# Substitutions in a minibinder against a ParB/Sulfiredoxin domain-containing protein

The target is a ParB/Sulfiredoxin domain-containing protein from Streptomyces.

Target sequence: MFKYGDWLFDIDRAVHLLEERPRAVEQTPVANWAAAYRLSLLRPDYNGPSWYPIFGPDQSHFDAEHAMGTDLDQPVIIALLEFDSGPAHLLIDGVHRMYRAMSEGLPTLPAYVLTIAETDTIREH

Starting binder, the first parent: SNYFRIDSYSDPQIQRIVTILVATQYAKNPEQIEKIYDIADDIIDEDPNPTPKELYKKIKSEFLKAQ

In silico complex, binder last:
């Protein structure tokens, strides 16, 4: 059973786990993640109505200049969460890379996908 | 340590995360993701304080009915 609204994932532990348990890199669709995370609302010239920002009230954790300098060959990290109806995916590392990839019109990015059990080991309870 | 974190439990923040989760679970393309967001907006307009579980189930149900 998952507790909504209190998710904290340790990315350093995720990186360690990925180093110890190598896996195939998967290609993940940029357009889907950009739409799901509403990344187009983070552009500097956006002046339309906004959905509540995913990076906190003032978007202080997002840095578009940093995003454009990220290494797109470094796989993003996708967690796999169990819910009532089955597993759901959550992008937990690489949101800045995803923003750059969206901005550059790339169709996919490389990703590592964690299993449900692996996601549980890196999540604070 | 380096964390991915949801920094507040405000109802809009939680509603956004719930909507993302339905989208990643059931949508296959950006058009379906936008429909899920539209459904979520309509639900919240009618009931501004749904529990996260109620919101998840309502968004899922409405989206799957529309398919």
């Amino acid at each position: 059973m998952f507790k909504y609204g209190d998710w904290l994932f340790d990315i350093d532990r995720a990186v360690h786990l990925l180093e110890e348990r190598p896996r195939a890199v998967e290609q993940t669709p940029v357009a889907n993640w950009a739409a799901a995370y509403r990344l187009s609302l983070l552009r500097p010239d956006y002046n339309g109505p906004s959905w509540y920002p995913i990076f906190g009230p003032d978007q202080s954790h997002f840095d578009a200049e940093h995003a454009m300098g990220t290494d797109l060959d470094q796989p993003v990290i996708i967690a796999l969460l169990e819910f009532d109806s089955g597993p759901a995916h959550l992008l937990i590392d690489g949101v800045h890379r995803m923003y750059r990839a969206m901005s550059e019109g790339l169709p996919t990015l490389p990703a590592y996908v964690l299993t449900i059990a692996e996601t549980d080991t890196i999540r604070e309870h | 340590s380096n964390y991915f974190r949801i920094d507040s439990y405000s109802d809009p923040q939680i509603q956004r995360i719930v909507t993302i989760l339905v989208a990643t679970q059931y949508a296959k393309n950006p058009e379906q993701i936008e429909k899920i967001y539209d459904i979520a907006d309509d639900i919240i307009d009618e009931d501004p304080n749904p529990t996260p579980k109620e919101l998840y189930k309502k968004i899922k149900s409405e989206f799957l009915k529309a398919q």

Every structure and outcome here is computed, and none is measured.

## The helices and the paired strand

Q: Binder Thr24 touches target Trp33 and His89 and hydrogen-bonds to the latter's backbone; binder Lys53 grazes target Tyr4. Does predicted binding rise after T24N and K53Y?

A: No, it falls sharply. Asn24 keeps the bond but loses the His89 packing, while Tyr53 reaches target Phe2 and Asp84. Threonine's methyl group may matter, though either substitution could be responsible.

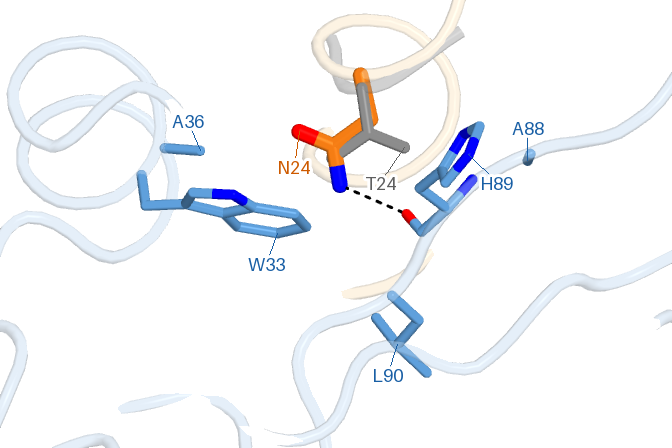
T24N near target Trp33 and His89, with the old side chain gray, the new orange and target residues blue. These views use one predicted model apiece and draw its polar contacts as dashes; the text counts only contacts that most of the models share.

Q: Binder Ile6 meets target Trp7 through backbone pairing and packing; binder Pro30 touches target Ala31. Are I6L and P30A predicted to be deleterious to binding?

A: No, they are neutral. The binder shifts and Leu6 loses steady contact, but Ala30 adds a backbone hydrogen bond to target Asn32. New contacts may offset the loss.

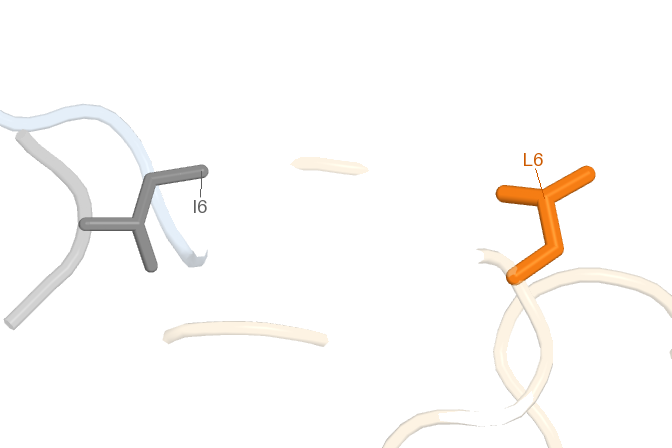
I6L, with the parent overlaid on the new pose.

Q: Binder Tyr37 lies against target Ala36, Arg38 and Trp51, hydrogen-bonding to the Ala36 backbone; binder Lys57 has no steady contact. Is the Y37K, K57I variant predicted to bind worse than the parent?

A: Yes, far worse. It cannot be placed reliably on the target. Lys37 may be at fault, replacing a ring with positive charge beside target Arg38.

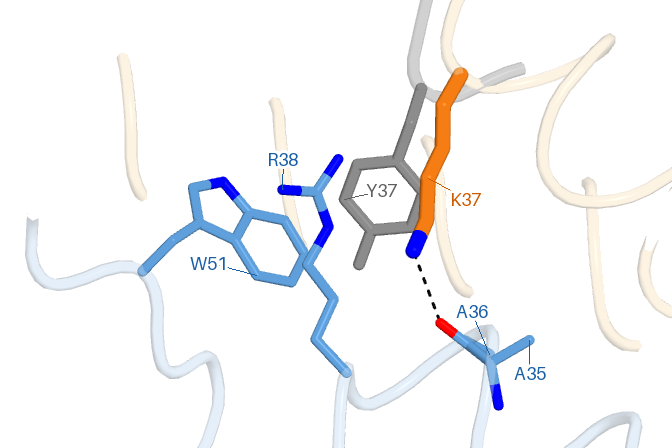
Y37K near target Ala36, Arg38 and Trp51.

Q: Binder Tyr3 touches target Leu8, Asp10 and Glu124; binder Lys60 hydrogen-bonds to target Ser85. Determine whether predicted binding rises after Y3L and K60Q.

A: No, it stays flat. Leu3 makes no lasting contact and Gln60 keeps the bond, suggesting that neither the ring nor the charge is essential.

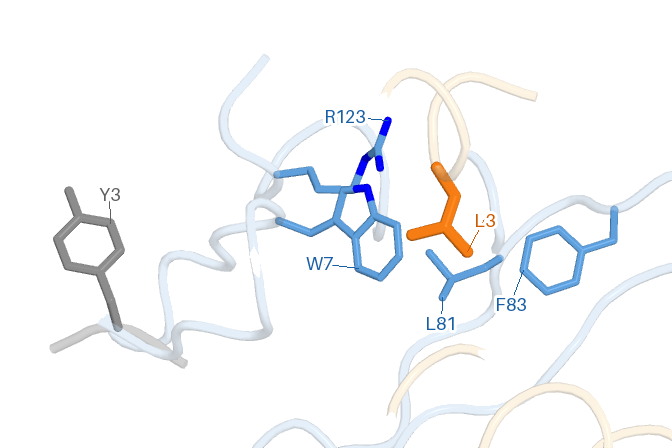
Y3L near target Trp7 and Phe83, with the parent overlaid.

Q: Binder Phe4 pairs backbones with target Phe9 and touches Phe9, Ile11 and Ile92; binder Arg5 touches target Leu8. Are F4M and R5I deleterious to modelled binding?

A: No, they are neutral. These contacts all persist, probably because methionine is long and nonpolar enough to cover the same hydrophobic patch.

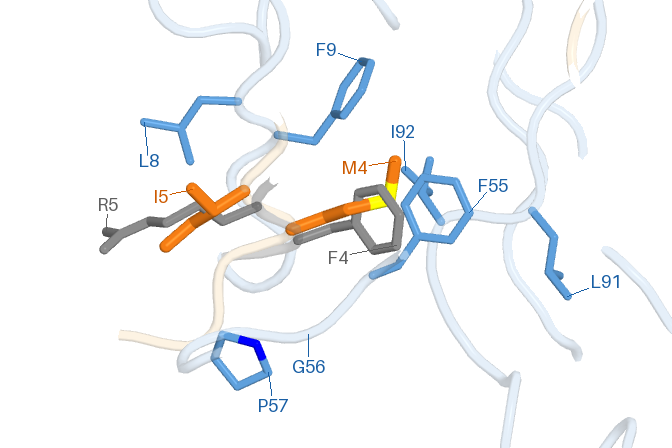
F4M and R5I near target Leu8, Phe9 and Ile92.

Q: Binder Ile20 touches target Tyr37, while binder Tyr3 lies on target Leu8, Asp10 and Glu124. Is the Y3R, I20Y variant expected to bind worse than the parent?

A: Yes, worse. In a shifted pose, Arg3 meets target Glu82 and Phe83, and Tyr20 adds target Tyr4, Ala36, His89 and Leu90. Binder Ile6 loses its packing against target Trp7, so the bulkier residue at 20 may displace the strand.

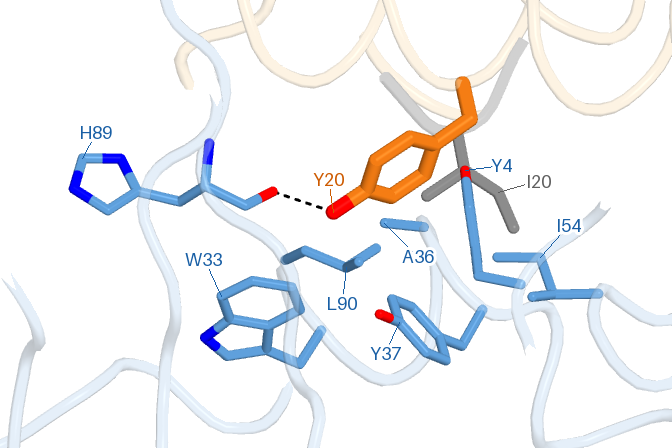
I20Y near target Tyr4, Tyr37 and Leu90.

## The N-terminus and the aromatic surface

Q: Binder Asn2 touches target Ile11 and pairs with its backbone; binder Tyr56 touches target Phe83. Determine whether predicted binding rises after N2R and Y56H.

A: Yes, it rises, and this variant becomes the parent. Both positions keep their contacts. Arg2 adds salt bridges to target Asp12 and Asp93, and His56 adds packing and a hydrogen bond with target Tyr4. Matching the acidic patch plausibly helps, but the two contributions cannot be separated.

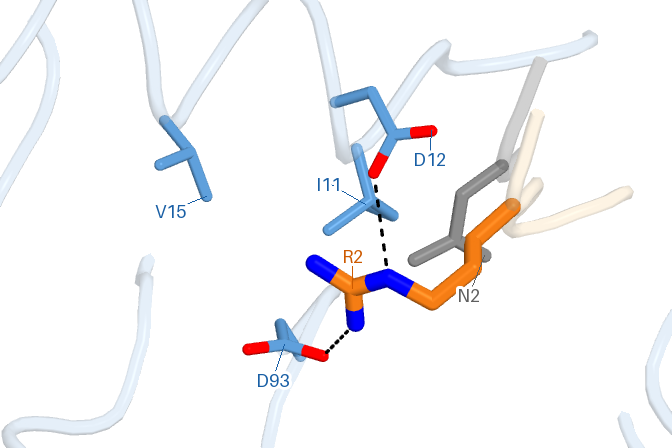
N2R near target Ile11, Asp12 and Asp93.

Q: Binder Ser8 hydrogen-bonds to target Asp6; binder His56 contacts target Tyr4 and Phe83. Are S8Q and H56V deleterious to predicted binding?

A: Yes, deleterious. Gln8 loses steady contact, and Val56 touches target Phe83 and Asp84 but leaves Tyr4. Valine's side chain cannot hydrogen-bond, which may contribute.

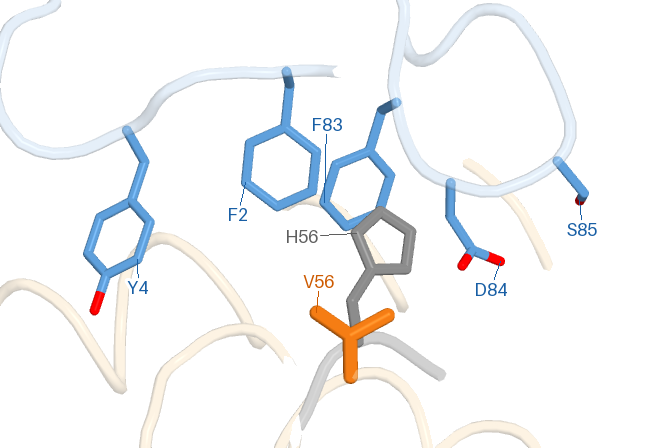
H56V near target Tyr4, Phe83 and Asp84.

Q: Binder Arg5 contacts target Leu8 and Gln59 and forms a salt bridge with Asp58; binder Leu21 nestles among target Tyr4, Trp7, Phe83, Ala88 and Leu90. Is the R5Y, L21Y variant predicted to bind worse than the parent?

A: Yes, far worse. Tyr5 touches target Leu8 and Gly56 without the salt bridge. Tyr21 gains target Leu81, but both it and binder His56 lose target Tyr4. Crowding, lost charge or both could explain this.

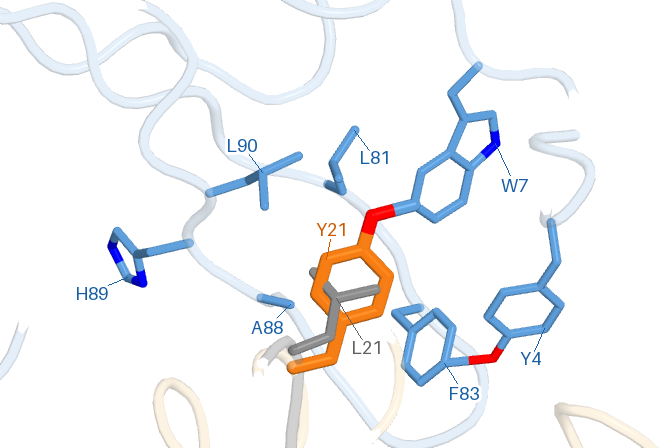
L21Y near target Trp7, Phe83 and Leu90.

Q: Binder Ser8 bonds to target Asp6; binder Arg16 rests on target Trp51 and Pro53. Does computed binding rise after S8G and R16Q?

A: No, it stays flat. Gly8 gives up its contact, while Gln16 exchanges packing for a hydrogen bond to the target Tyr52 backbone, perhaps an even trade.

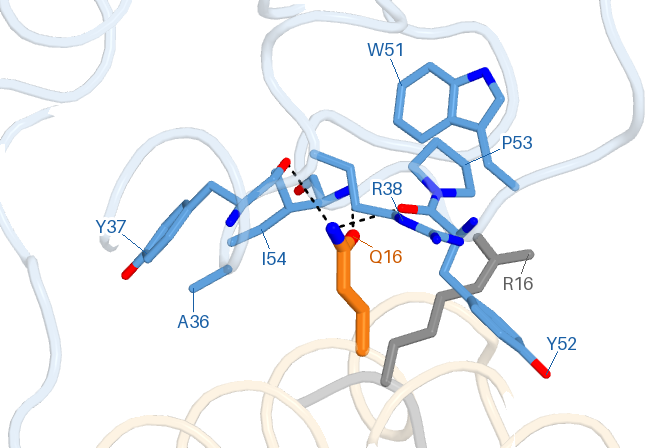
R16Q near target Trp51, Tyr52 and Pro53.

Q: Binder Gln13 has no steady contact, and binder Lys53 only brushes target Tyr4 and Asp84. Are Q13L and K53H deleterious to predicted binding?

A: Yes, deleterious. Leu13 meets target Tyr52, and His53 grazes target Met1. The pose shifts, and the first helix trades several packing contacts for others, possibly fitting less well.

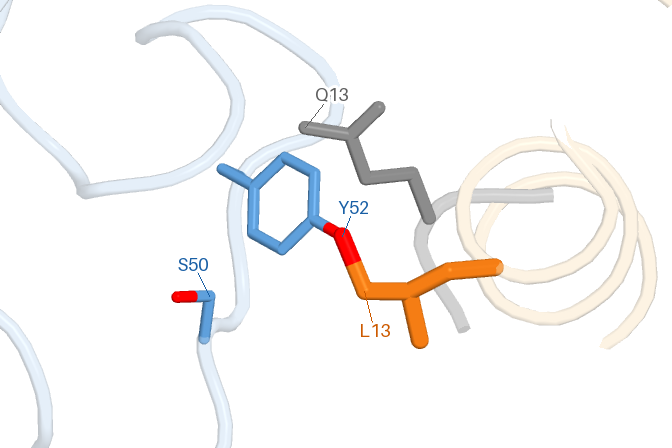
Q13L near target Ser50 and Tyr52, with the parent overlaid.

Q: Binder Arg2 holds target Ile11, Asp12 and Asp93; binder Leu21 fills the hydrophobic site around target Trp7 and Phe83. Is the R2F, L21G variant expected to bind worse than the parent?

A: Yes, far worse. Phe2 has no stable contact, and Gly21 scarcely reaches target Phe83 and Ala88. Lost salt bridges and an emptied site probably both cost, and glycine may also loosen the helix.

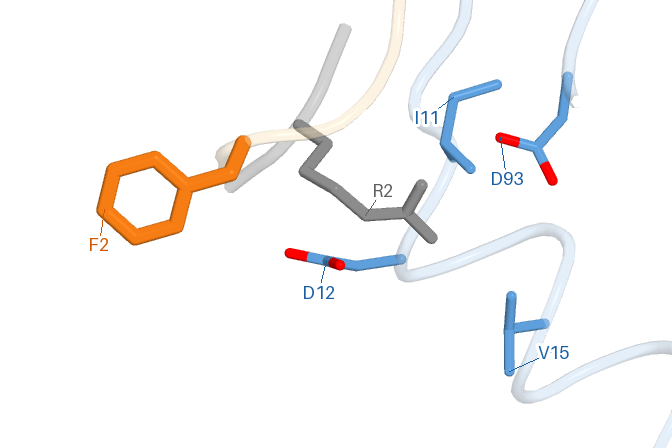
R2F near target Asp12 and Asp93.

## The strand and the flanking helices

Q: Binder Phe4 contacts target Phe9, Ile11, Leu90 and Ile92; binder Ile33 touches target Asn32, Ala35 and Ala36. Determine whether predicted binding rises after F4V and I33F.

A: No, it falls steeply. Phe33 keeps the same partners, but Val4 loses both packing and backbone pairing. Valine may be too short for a patch that methionine can reach, though I33F could share the blame.

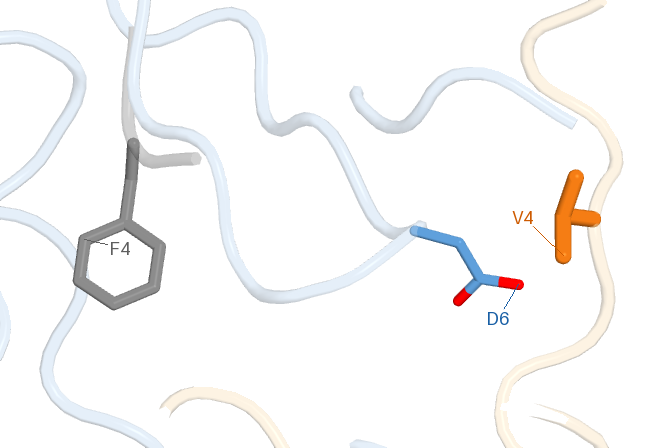
F4V near target Asp6, with the parent overlaid.

Q: Binder Ile33 rests on target Asn32, Ala35 and Ala36; binder Tyr37 contacts target Ala36 and Arg38. Are I33W and Y37D deleterious to modelled binding?

A: Yes, severely. Trp33 loses target Ala35, and Asp37 hardly reaches target Arg38. Variants with either charge at 37 fare badly, suggesting that tyrosine's ring and hydrogen bond matter, although neither substitution is tested alone.

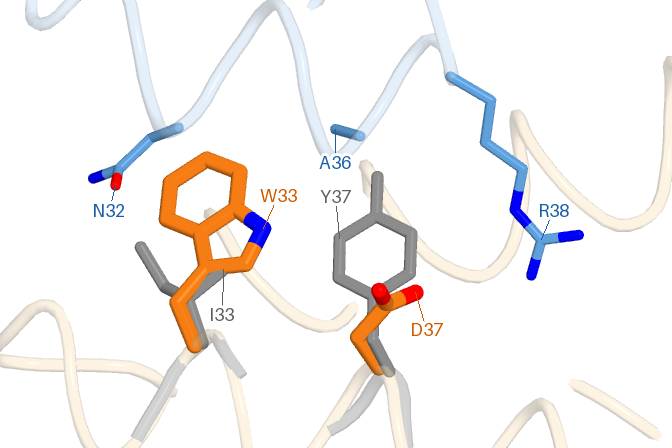
I33W and Y37D near target Asn32, Ala36 and Arg38, with the parent overlaid.

Q: Binder Ser8 bonds to target Asp6; binder Pro52 touches target Tyr4. Is the S8G, P52G variant predicted to bind worse than the parent?

A: No, it is better and becomes the parent. Both glycines only skim the target, but binder Ile6 gains backbone pairing with target Asp6 and packing against Leu90. Flexibility may let the strand settle. Since S8G with R16Q is neutral, the gain cannot be assigned to Gly8 alone.

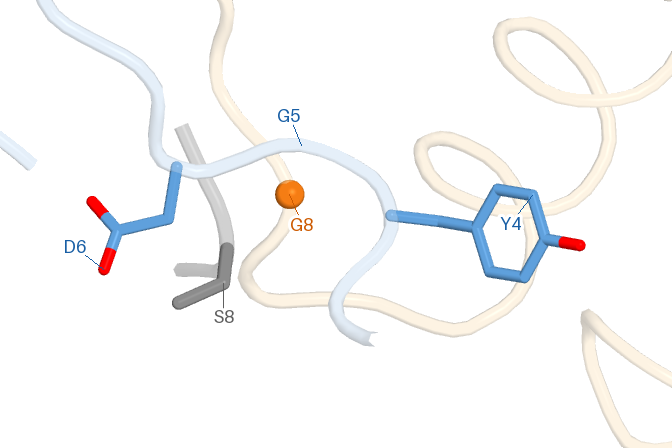
S8G near target Tyr4, Gly5 and Asp6.

Q: Binder Arg16 lies on target Trp51; binder Ala23 grazes target Ala36. Does predicted binding rise after R16K and A23L?

A: No, it falls. Neither new residue holds a contact, the pose shifts, and binder Ile6 loses its backbone pairing. That loss may explain the drop, but the contacts do not reveal which substitution triggers it.

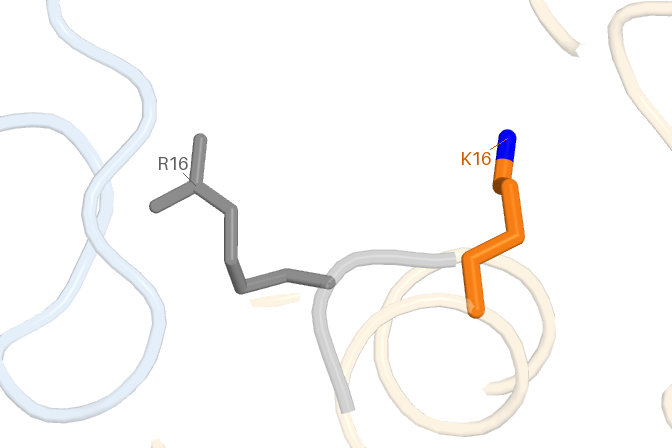
R16K, with the parent overlaid on the new pose.

## The whole interface

The best design carries N2R, S8G, P52G and Y56H and is predicted to bind far better than the start.

Final sequence: SRYFRIDGYSDPQIQRIVTILVATQYAKNPEQIEKIYDIADDIIDEDPNPTGKELHKKIKSEFLKAQ

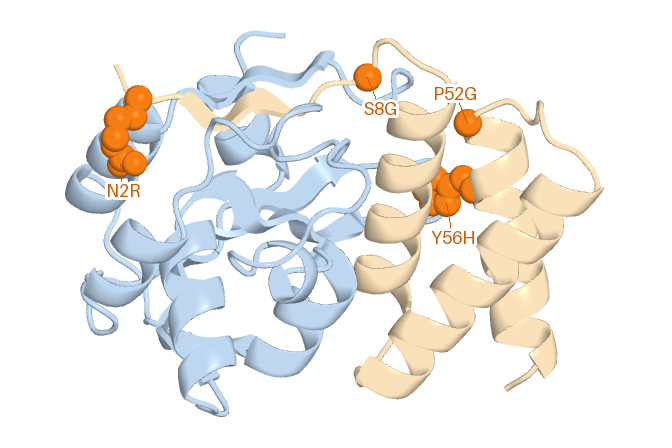
The final complex, with the target pale blue, the binder pale orange and substituted side chains as orange spheres.

The predictions, all from paired substitutions, favor a binder strand that pairs with the target backbone from Asp6 to Ile11. They favor arginine at binder position 2, facing target Asp12 and Asp93, and a long nonpolar residue, phenylalanine or methionine, at 4. Glycines at 8 and 52 help together.

On the binder's helices, they favor keeping medium aliphatic residues at 20, 21 and 33, Thr24 against target His89, and Tyr37 against target Ala36 and Arg38, along with His56 bonding to target Tyr4. Binder positions 3 and 60 tolerate some change. The predictions disfavor variants that shrink position 4 to valine, put aromatic rings at 20, 21 or 33, empty position 21, or place a charge at 37.